Target, an Amphi-Trp domain-containing protein from Pseudomonadota: MKSNTRFRHESLQDQKSIVSLLESISSGLAKGKISLEDEKGELIMSPQGLLRFKVSANKDDGQNKLNIRISWQDDPNLSEERNLKISD
Starting antibody Fv, VH and VL: VH: QVQLVQSGAEVKETGESLNISCKVSGNDFDLRILSWVRQMPGNGLEWMGRIFPILSSINYRPSFQGHVTISADKSTSTAYLQWRSLKASDTAMYYCARNVLIDDKKPGVTARKMIWGQGTMVTVSS VL: EIVMTQSPLTLPVTPGAPASISCRSSQSVVNENGLNRLDWYLQKPGQSPQLLIYLASNRFSGVPDRFSGSGSGTDFTLKISRVEAEDVGVYYCMQRLETIDFGQGTRLEIK

The two are predicted to dock like this:
Amino acid sequence: MKSNTRFRHESLQDQKSIVSLLESISSGLAKGKISLEDEKGELIMSPQGLLRFKVSANKDDGQNKLNIRISWQDDPNLSEERNLKISD
Amino acid sequence: QVQLVQSGAEVKETGESLNISCKVSGNDFDLRILSWVRQMPGNGLEWMGRIFPILSSINYRPSFQGHVTISADKSTSTAYLQWRSLKASDTAMYYCARNVLIDDKKPGVTARKMIWGQGTMVTVSS
Amino acid sequence: EIVMTQSPLTLPVTPGAPASISCRSSQSVVNENGLNRLDWYLQKPGQSPQLLIYLASNRFSGVPDRFSGSGSGTDFTLKISRVEAEDVGVYYCMQRLETIDFGQGTRLEIK
Repeated sequence: MKSNTRFRHESLQDQKSIVSLLESISSGLAKGKISLEDEKGELIMSPQGLLRFKVSANKDDGQNKLNIRISWQDDPNLSEERNLKISD
Repeated sequence: QVQLVQSGAEVKETGESLNISCKVSGNDFDLRILSWVRQMPGNGLEWMGRIFPILSSINYRPSFQGHVTISADKSTSTAYLQWRSLKASDTAMYYCARNVLIDDKKPGVTARKMIWGQGTMVTVSS
Repeated sequence: EIVMTQSPLTLPVTPGAPASISCRSSQSVVNENGLNRLDWYLQKPGQSPQLLIYLASNRFSGVPDRFSGSGSGTDFTLKISRVEAEDVGVYYCMQRLETIDFGQGTRLEIK
């Protein structure tokens, strides 16, 4: 199956550039639309509902890693509003 | 809607320097790749290079490396194409073109469309 | 640098007739996700280029359904099922695997 459902980017960036990238992602989260682009690919993501947020960090003899994972599921029943009716 | 407004037509002589500009509307200038494209009289489109401002990344087609300089001013949302010394063969229409990402409602794909400026005609006489 | 070769370079067409434009790349334009990073643009006289087809076969919104794109790897085709007067202009294929390269352009003319 051919699809553009995967975006991967890897580069070496200084701290200022990383901050700019994170600010862009934060703005996208606030707007409900994260638009990812580099010279090799593009992907639009639309965060919705409650977002799962995971942070992990590792310091190991000068090797440091910070992983931030944000995940969500599309509402499979966007048109199926969760109708709550209360009868008298 | 994003608009790209380029500086006006230029008539120059061989050996002169030139700086042409491309102003991008909106608040997301840094977030998209912007390219410069040349169209020589009677000829097709030729990609010259690009800038990706958020990554501070600039790439050139090798044939233009060293002949032109691509830059941007994030505070004014303006991209630039500069020559240190023009050649007669630089006579052409020059476009800036900026990516816009669109959810085109097709499964598994994101549309990437270039929005083009109106062009800047540069004429270099020898 | 990927050389993009279009044929024909000039395409005179009777109104209502079909048209076909070929684009061949010097190397594969398929990315790691299996997508053909090949778009088609139309530059109408006196205008900036406009997107017709993206990723080889996806018709951009608002483009008439008489336009279609096909192909993979190194060989791509743009077809117009019934040419109309408004279709006059120069058609470019454009690869965007990593850098950007345009074909030479195909000038479509009504005869």

The sequence shown may be one domain of the full protein. Residues marked VH or VL belong to the binder and are numbered straight along each chain; all others are the target's. The structures are models, and the binding outcomes are computer estimates drawn from predicted interfaces, with nothing yet measured.

The site centers on a strand running from Ser35 to Glu39 and a neighboring one from Gly41 to Ile44. It mixes acid (Glu37, Asp38, Glu39, Glu42) with greasy patches at Ile44 and, on a helix, Leu21. Loop residues from Thr5 to Gln13 line one edge. In the starting model, VH Arg32 and VH Arg112 form salt bridges with Glu37, and VH Arg112, VL Arg37 and VL Arg96 do so with Glu42. VH Leu101 sits against Ser35, Glu42 and Ile44, while VH Ile54 and VH Leu55 meet Leu21. This is the first working design.

The first mutant carries four swaps: VH I54M, VH L101H, VL E32D and VL G34D. VH Ile54 rests on the target's Ser20 and Leu21, and VH Leu101 on Ser35, Glu42 and Ile44. VL Glu32 only grazes Arg8, and VL Gly34 has no lasting contact. Together the swaps are predicted to be very harmful, and the model no longer settles on a trustworthy arrangement, so no new contacts can be read. One possible reason is that histidine is more polar than the leucine it replaces beside Ile44, but four swaps at once leave the blame unassigned. The working design stays as it was.

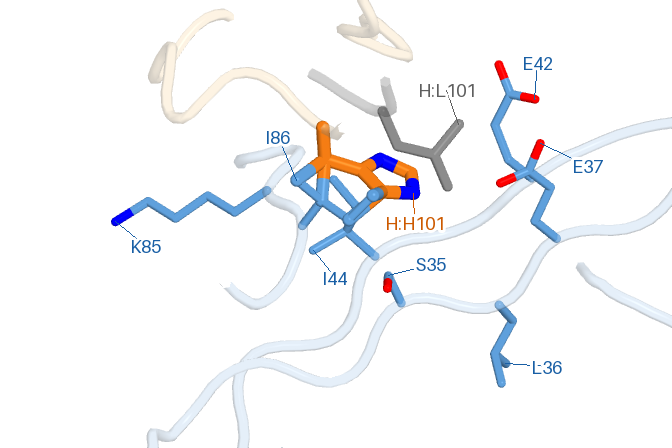
VH L101H close up, with the old side chain gray, the new one orange and target residues, including Ser35, Glu42 and Ile44, in blue. These views use one predicted model apiece and draw its polar contacts as dashes; the discussion ignores those that don't recur across predictions.

The next mutant combines VH N99L, VH D103Q, VL E32P and VL L97G. VH Asn99 hydrogen-bonds to the target's Glu37 and lies against it. The other three original residues have only marginal contacts: VH Asp103 with Ile44, VL Glu32 with Arg8, and VL Leu97 with Glu39 and Lys40. Computed binding goes down sharply, again without a dependable pose. Leucine's side chain cannot hydrogen-bond to Glu37 as asparagine's can, which may contribute, though the swaps are not separated. None is kept.

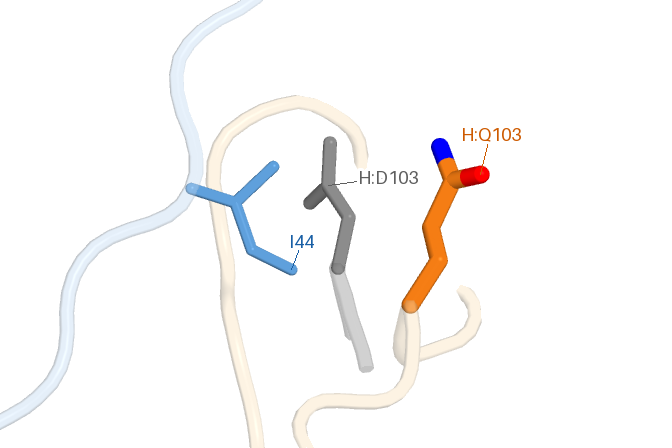
VH D103Q laid onto the earlier design's pose, with target Ile44 drawn.

Now two swaps come together: VH F52L and VL L35E. VH Phe52 lies on the target's Glu37 and Asp38, and VL Leu35 touches Ser3 and Asn4. The pair gives a plain predicted gain, and both swaps enter the working design. VH Leu52 keeps only Asp38, VL Glu35 has no lasting contact, and the backbone of VH Ile33 gains a hydrogen bond to Glu37. Perhaps a greasy leucine beside polar Ser3 and Asn4 was worth little, but the contacts don't show which swap helps.

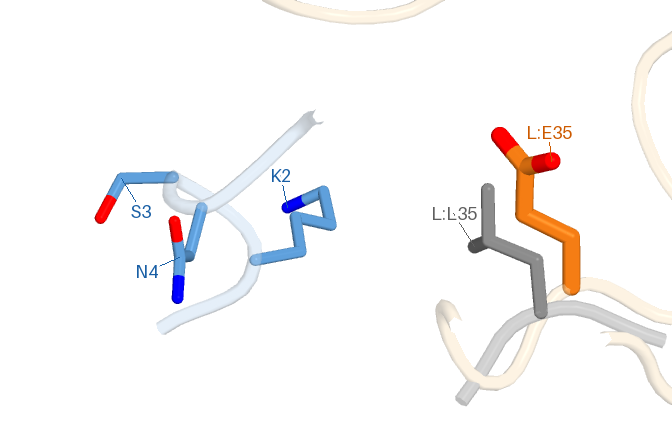
VL L35E in close-up, with target Lys2, Ser3 and Asn4.

Four swaps follow: VH I33L, VH L55F, VH K105T and VL R37Q. VH Ile33 covers the target's Glu37 and Asp38 and bonds to Glu37 through its backbone; VH Leu55 meets Leu21; VH Lys105 touches nothing steadily; VL Arg37 forms a salt bridge with Glu42. This mutant shows a plain predicted loss and is set aside. The loss comes despite wider contacts: VH Leu33 also reaches Glu39, and VH Phe55 spreads over His9, Gln13 and Leu21. VL Gln37, however, merely brushes Glu42, and the salt bridge between VL Glu98 and Lys40 disappears. Losing a positive charge opposite Glu42 is a likely contributor, not a proven one.

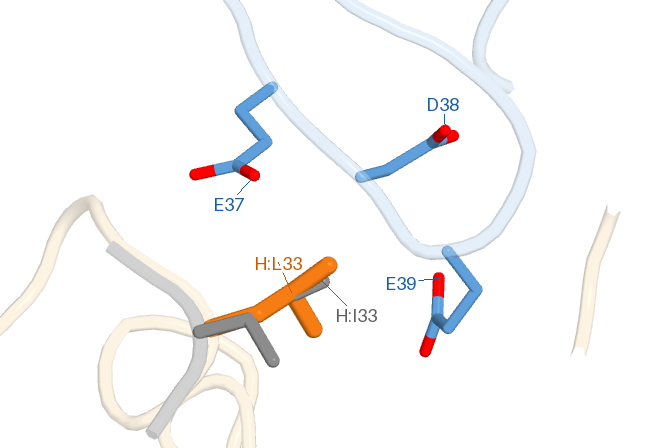
VH I33L in close-up, with target Glu37, Asp38 and Glu39.

A single swap, VH R50N, tests a residue that lies against the target's Glu39. Computed binding holds level, and the working design keeps its arginine. VH Asn50 hardly meets Glu39, but VH Ser57 and VH Asn59 now hydrogen-bond to that glutamate and VH Ile33 leans on it. These neighboring contacts may make up for the lost positive charge.

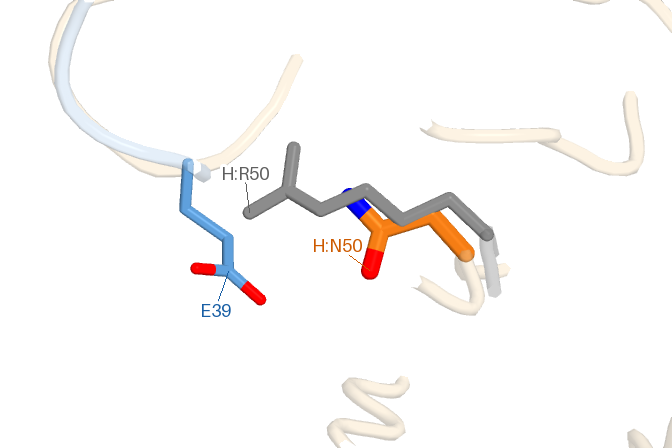
VH R50N in close-up, with target Glu39.

The next mutant brings VH L31M, VH L101Q, VH G108Y and VL R37Y. VH Leu31 touches the target's Ser24; VH Leu101 covers Ser35, Glu42 and Ile44; the backbone of VH Gly108 hydrogen-bonds to Thr5; and VL Arg37 pairs with Glu42. The combination is predicted to destabilize the complex severely, and no credible pose remains. Tyrosine puts a large side chain where glycine has none, which could disturb a close contact, but any of the four may share the blame. The working design is unchanged.

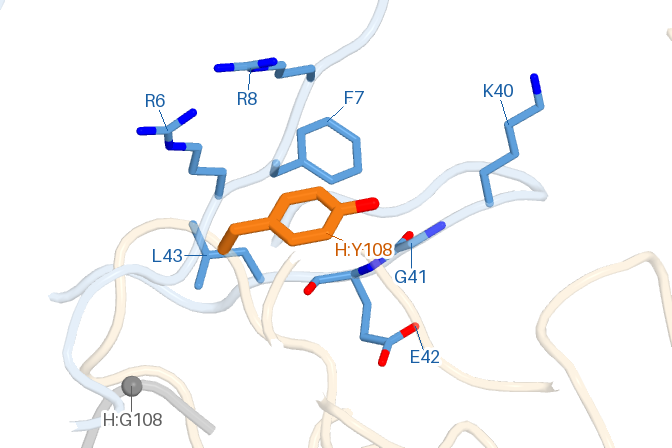
VH G108Y laid onto the earlier design's pose, with target residues including Arg6, Phe7 and Gly41.

VH N99Y and VL N33Q are tried as a pair. VH Asn99 hydrogen-bonds to the target's Glu37, and VL Asn33 reaches the backbone of Arg6. The outcome is a large predicted loss, with no pose reliable enough to show replacement contacts. Both new side chains are longer than the asparagines they replace, so either may fit poorly; the pair cannot say which. Neither is carried forward.

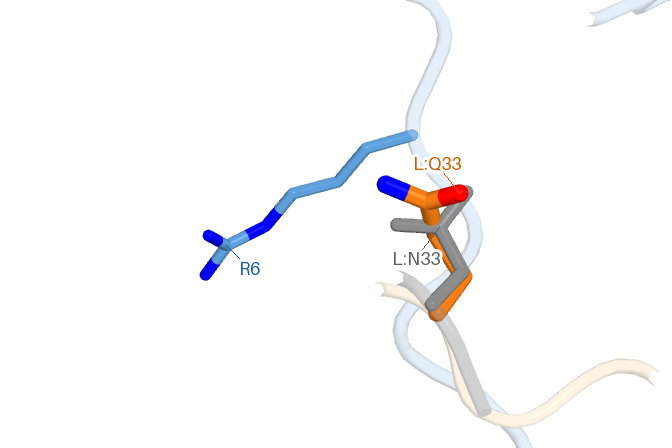
VL N33Q laid onto the earlier design's pose, with target Arg6.

One swap, VH L31Q, changes a leucine resting on the target's Ser24. It is predicted to be helpful, by a plain margin, and joins the working design. VH Gln31 still lies against Ser24 and now hydrogen-bonds to it as well. As the swap stands alone, the computed gain belongs to it, and a polar side chain facing a polar serine is a reasonable explanation.

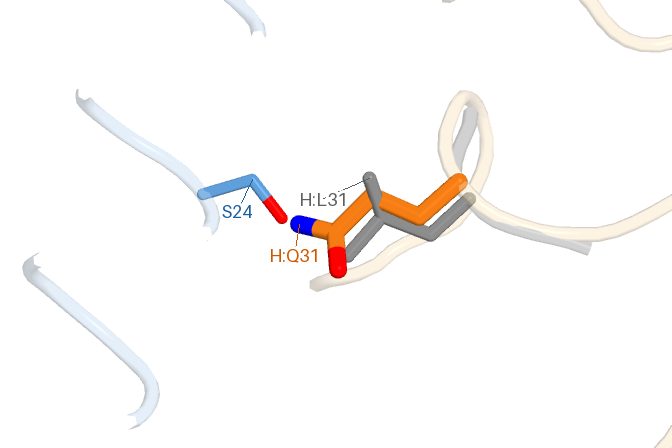
VH L31Q in close-up, with target Ser24.

VH D103M replaces an acidic residue that lies on the target's Ile44. The swap is predicted to be harmless, with no real movement either way, and is not adopted. VH Met103 touches Ile44 just as the aspartate does. Methionine is the greasier partner for isoleucine, yet that brings no visible benefit here, so this contact probably carries little weight.

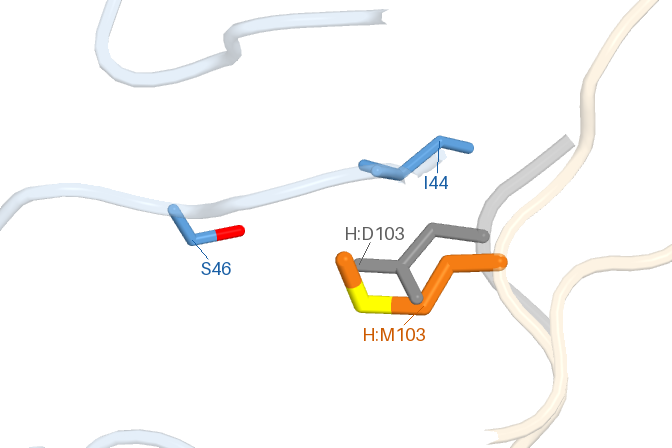
VH D103M in close-up, with target Ile44 and Ser46.

VL N58Y starts from an asparagine with no lasting target contact. Computed binding is essentially unmoved, and the asparagine stays for now. VL Tyr58 just reaches the target's Lys2. So slight a touch probably adds little, even from a large aromatic side chain.

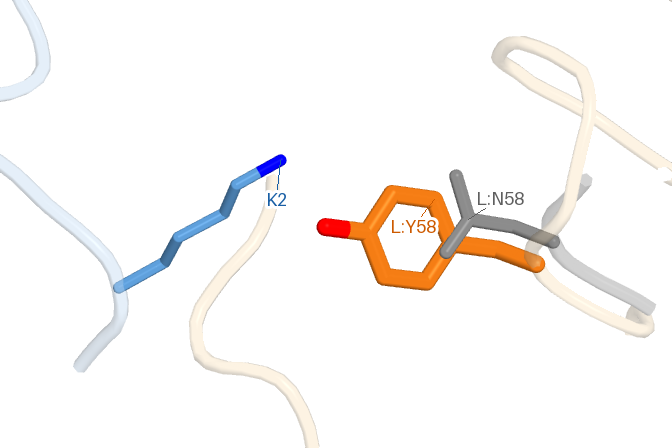
VL N58Y in close-up, with target Lys2.

The following mutant joins VH R50N, VH L55Y, VH N99T and VL N58Y. In the working design, VH Arg50 lies on the target's Glu39, VH Leu55 on His9 and Leu21, and VH Asn99 bonds to Glu37, while VL Asn58 is idle. Computed binding goes up plainly, and all four swaps are carried forward. VH Tyr55 keeps His9 and Leu21, adds Asp38, and gains a backbone hydrogen bond to Gln13. VH Thr99 preserves both the bond and the contact with Glu37. VH Asn50 only skims Glu39, though VH Asn59 now bonds to it, and VL Tyr58 has no lasting contact. VH Arg112 also bonds to the backbone of Asp38, while VH Ile54 lets go of Ser20. Tyrosine's larger aromatic surface may help at 55, but the gain belongs to the group.

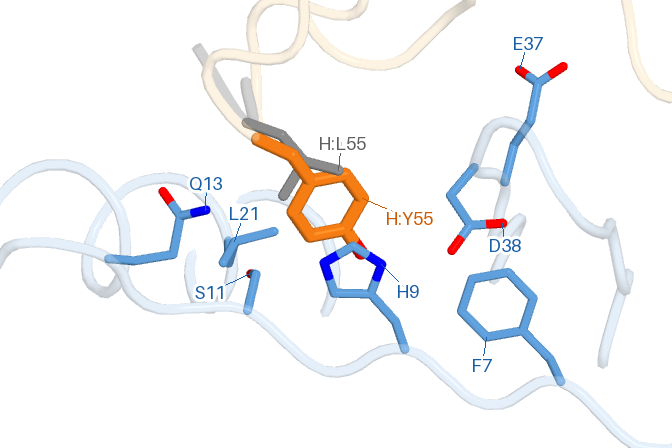
VH L55Y in close-up, with target residues including His9, Gln13, Leu21 and Asp38.

VH L52E and VL R96K come next. VH Leu52 lies on the target's Asp38, and VL Arg96 forms a salt bridge with Glu42. The pair brings a large predicted loss and no trustworthy pose, so the working design stands. Glutamate at VH 52 would put a negative charge near Glu37, Asp38 and Glu39, where repulsion is likely. VL R96K keeps its positive charge, which makes it a less obvious suspect, but it isn't cleared.

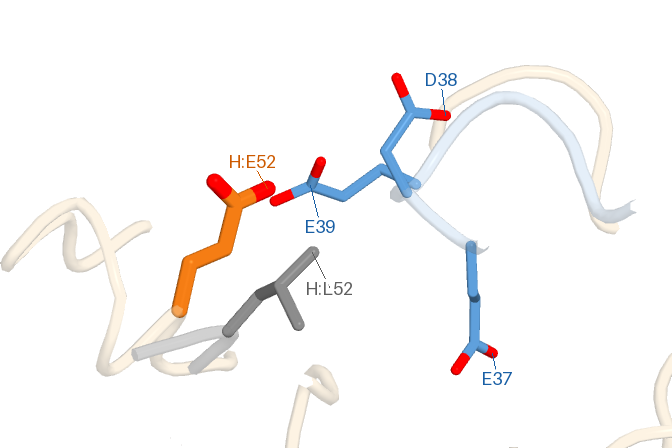
VH L52E laid onto the earlier design's pose, with target Glu37, Asp38 and Glu39.

VH K105P alters a lysine that has no steady contact with the target. Even so, this lone swap is predicted to be very harmful, and the modelled pose falls apart; the lysine stays. The contacts don't explain it. Proline is rigid and may upset the shape of the loop, which would be an indirect effect.

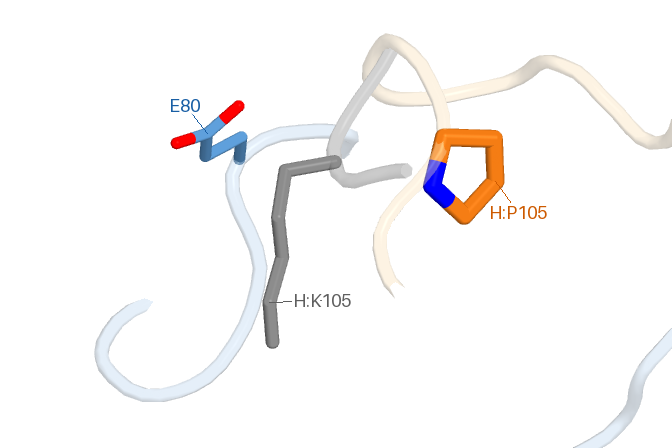
VH K105P laid onto the earlier design's pose, with target Glu80.

VH Y55N replaces the tyrosine that covers the target's His9, Leu21 and Asp38 and bonds to Gln13 through its backbone. This swap alone is predicted to destabilize the complex badly, leaving no dependable pose, and the tyrosine is kept. Asparagine is smaller and more polar, so it probably cannot replace the tyrosine's cover over Leu21.

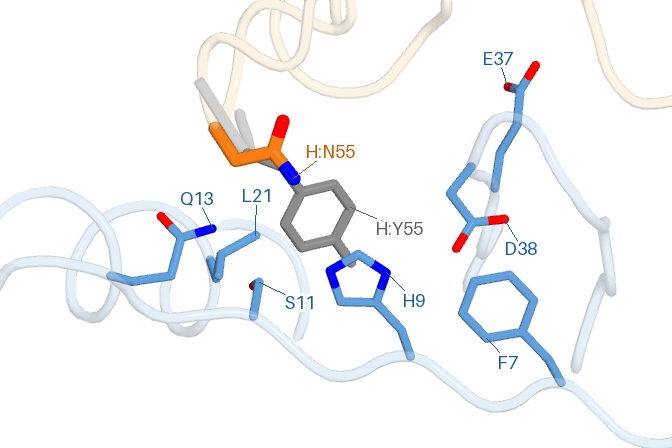
VH Y55N in close-up, with target residues including His9, Gln13, Leu21 and Asp38.

Another mutant combines VH R32H, VH L101R, VH D103G and VL R96Q. VH Arg32 forms a salt bridge with the target's Glu37, VH Leu101 covers Ser35, Glu37, Glu42 and Ile44, VH Asp103 grazes Ile44, and VL Arg96 pairs with Glu42. The predicted loss is large, and the complex has no convincing pose. A charged arginine is a poor substitute for leucine against Ile44, which may be part of the trouble, though the four swaps remain entangled. All are dropped.

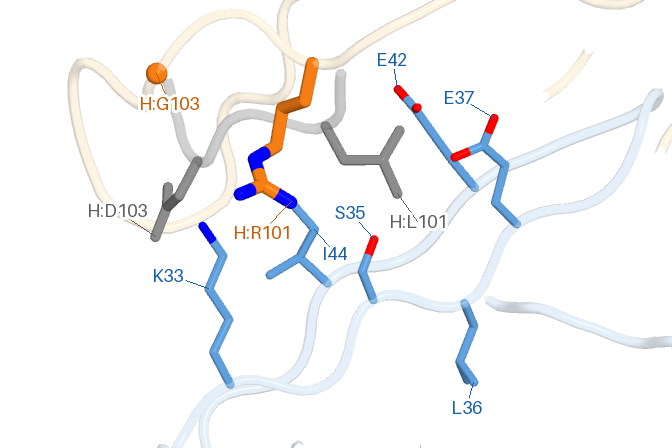
VH L101R and VH D103G in close-up, with target residues including Ser35, Glu37, Glu42 and Ile44.

VH P107R changes a proline that makes no steady target contact. Computed binding stays flat, and the proline remains. VH Arg107 only skims the target's Met1, a greasy residue that offers its positive charge no partner.

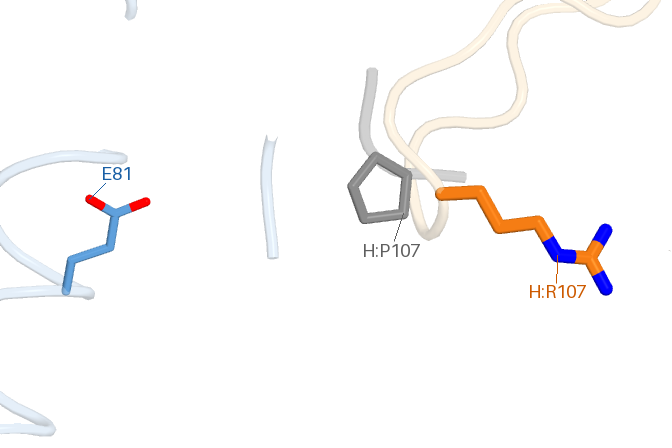
VH P107R in close-up, with target Glu81.

VL E35N and VL I100P are tested together; neither original residue holds a steady target contact. The pair is predicted to be harmless, neither better nor worse, and the working design keeps both residues. VL Asn35 lightly meets the target's Asn4, and VL Pro100 touches nothing lasting. With so little contact before or after, a flat result is unsurprising.

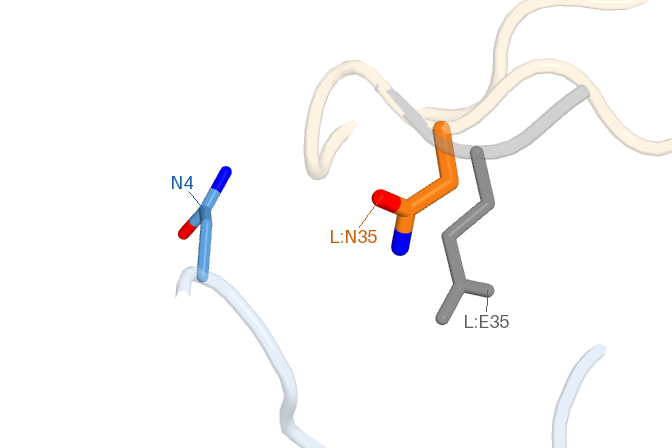
VL E35N in close-up, with target Asn4.

VL R96Q, now alone, removes an arginine that pairs with the target's Glu42. Computed binding is again about level, and the arginine stays. VL Gln96 only grazes Glu39 and Glu42. The backbone bond from VH Ile33 to Glu37 and the VL Arg37 bond to the backbone of Lys40 are lost, while VH Arg112 bonds to the backbone of Glu39 and VL Asn33 touches Thr5. VH Arg112 and VL Arg37 still supply positive charge near Glu42, which may be why the loss is tolerated.

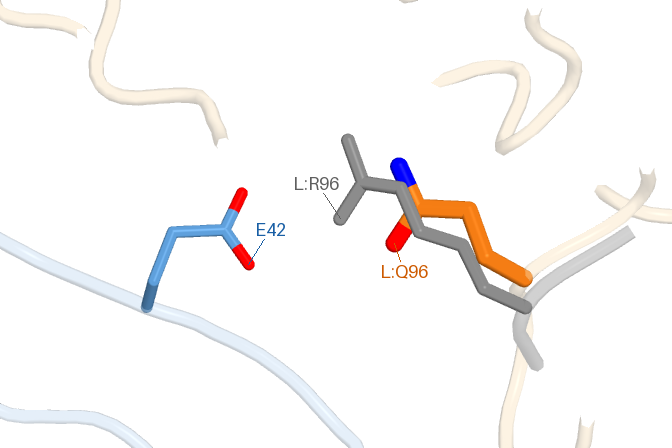
VL R96Q in close-up, with target Glu42.

The best design overall is therefore the mutant that brought in VH Tyr55. Against the start it carries VH L31Q, R50N, F52L, L55Y and N99T, with VL L35E and N58Y. Its predicted gain over the start is large, while confidence in its modelled interface is moderate.

Final design, VH and VL: VH: QVQLVQSGAEVKETGESLNISCKVSGNDFDQRILSWVRQMPGNGLEWMGNILPIYSSINYRPSFQGHVTISADKSTSTAYLQWRSLKASDTAMYYCARTVLIDDKKPGVTARKMIWGQGTMVTVSS VL: EIVMTQSPLTLPVTPGAPASISCRSSQSVVNENGENRLDWYLQKPGQSPQLLIYLASYRFSGVPDRFSGSGSGTDFTLKISRVEAEDVGVYYCMQRLETIDFGQGTRLEIK

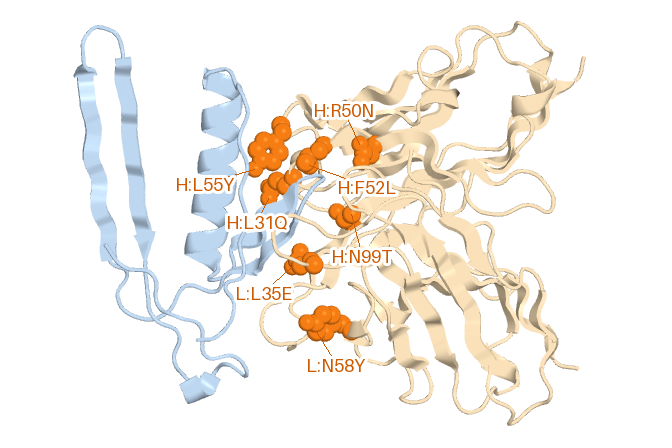
The whole final complex, target pale blue and binder pale orange, with the side chains that differ from the start as orange spheres.

What the predictions favor is a binder that answers this target's acid with positive charge and its few greasy spots with matching cover. VH Arg32 and VH Arg112 face Glu37, and VH Arg112, VL Arg37 and VL Arg96 face Glu42. Keeping VL Arg37 looks prudent, since both mutants that replace it lose ground, though always alongside other swaps. VL Arg96 can become glutamine at no computed cost, and VH Arg50 can become asparagine.

VH 101 appears to want a greasy side chain against Ile44: histidine, glutamine and arginine all appear in mutants with large predicted losses, never alone. VH 55 favors a broad side chain over His9 and Leu21; tyrosine sits in the best design, and asparagine by itself is very harmful there. VH 31 favors polar glutamine opposite Ser24, the clearest single gain. At VH 99, a small polar residue such as asparagine or threonine keeps the bond to Glu37, while leucine and tyrosine appear only in losing groups. VH 52 accepts leucine; glutamate, beside so much acid, is best avoided.

Contact alone is not a full guide. VH Lys105 touches nothing steadily, yet proline there is predicted to be ruinous, so loop shape deserves care. VH 103 tolerates methionine, VH 107 arginine and VL 58 tyrosine with little change on their own, which makes them poor places to look for large gains.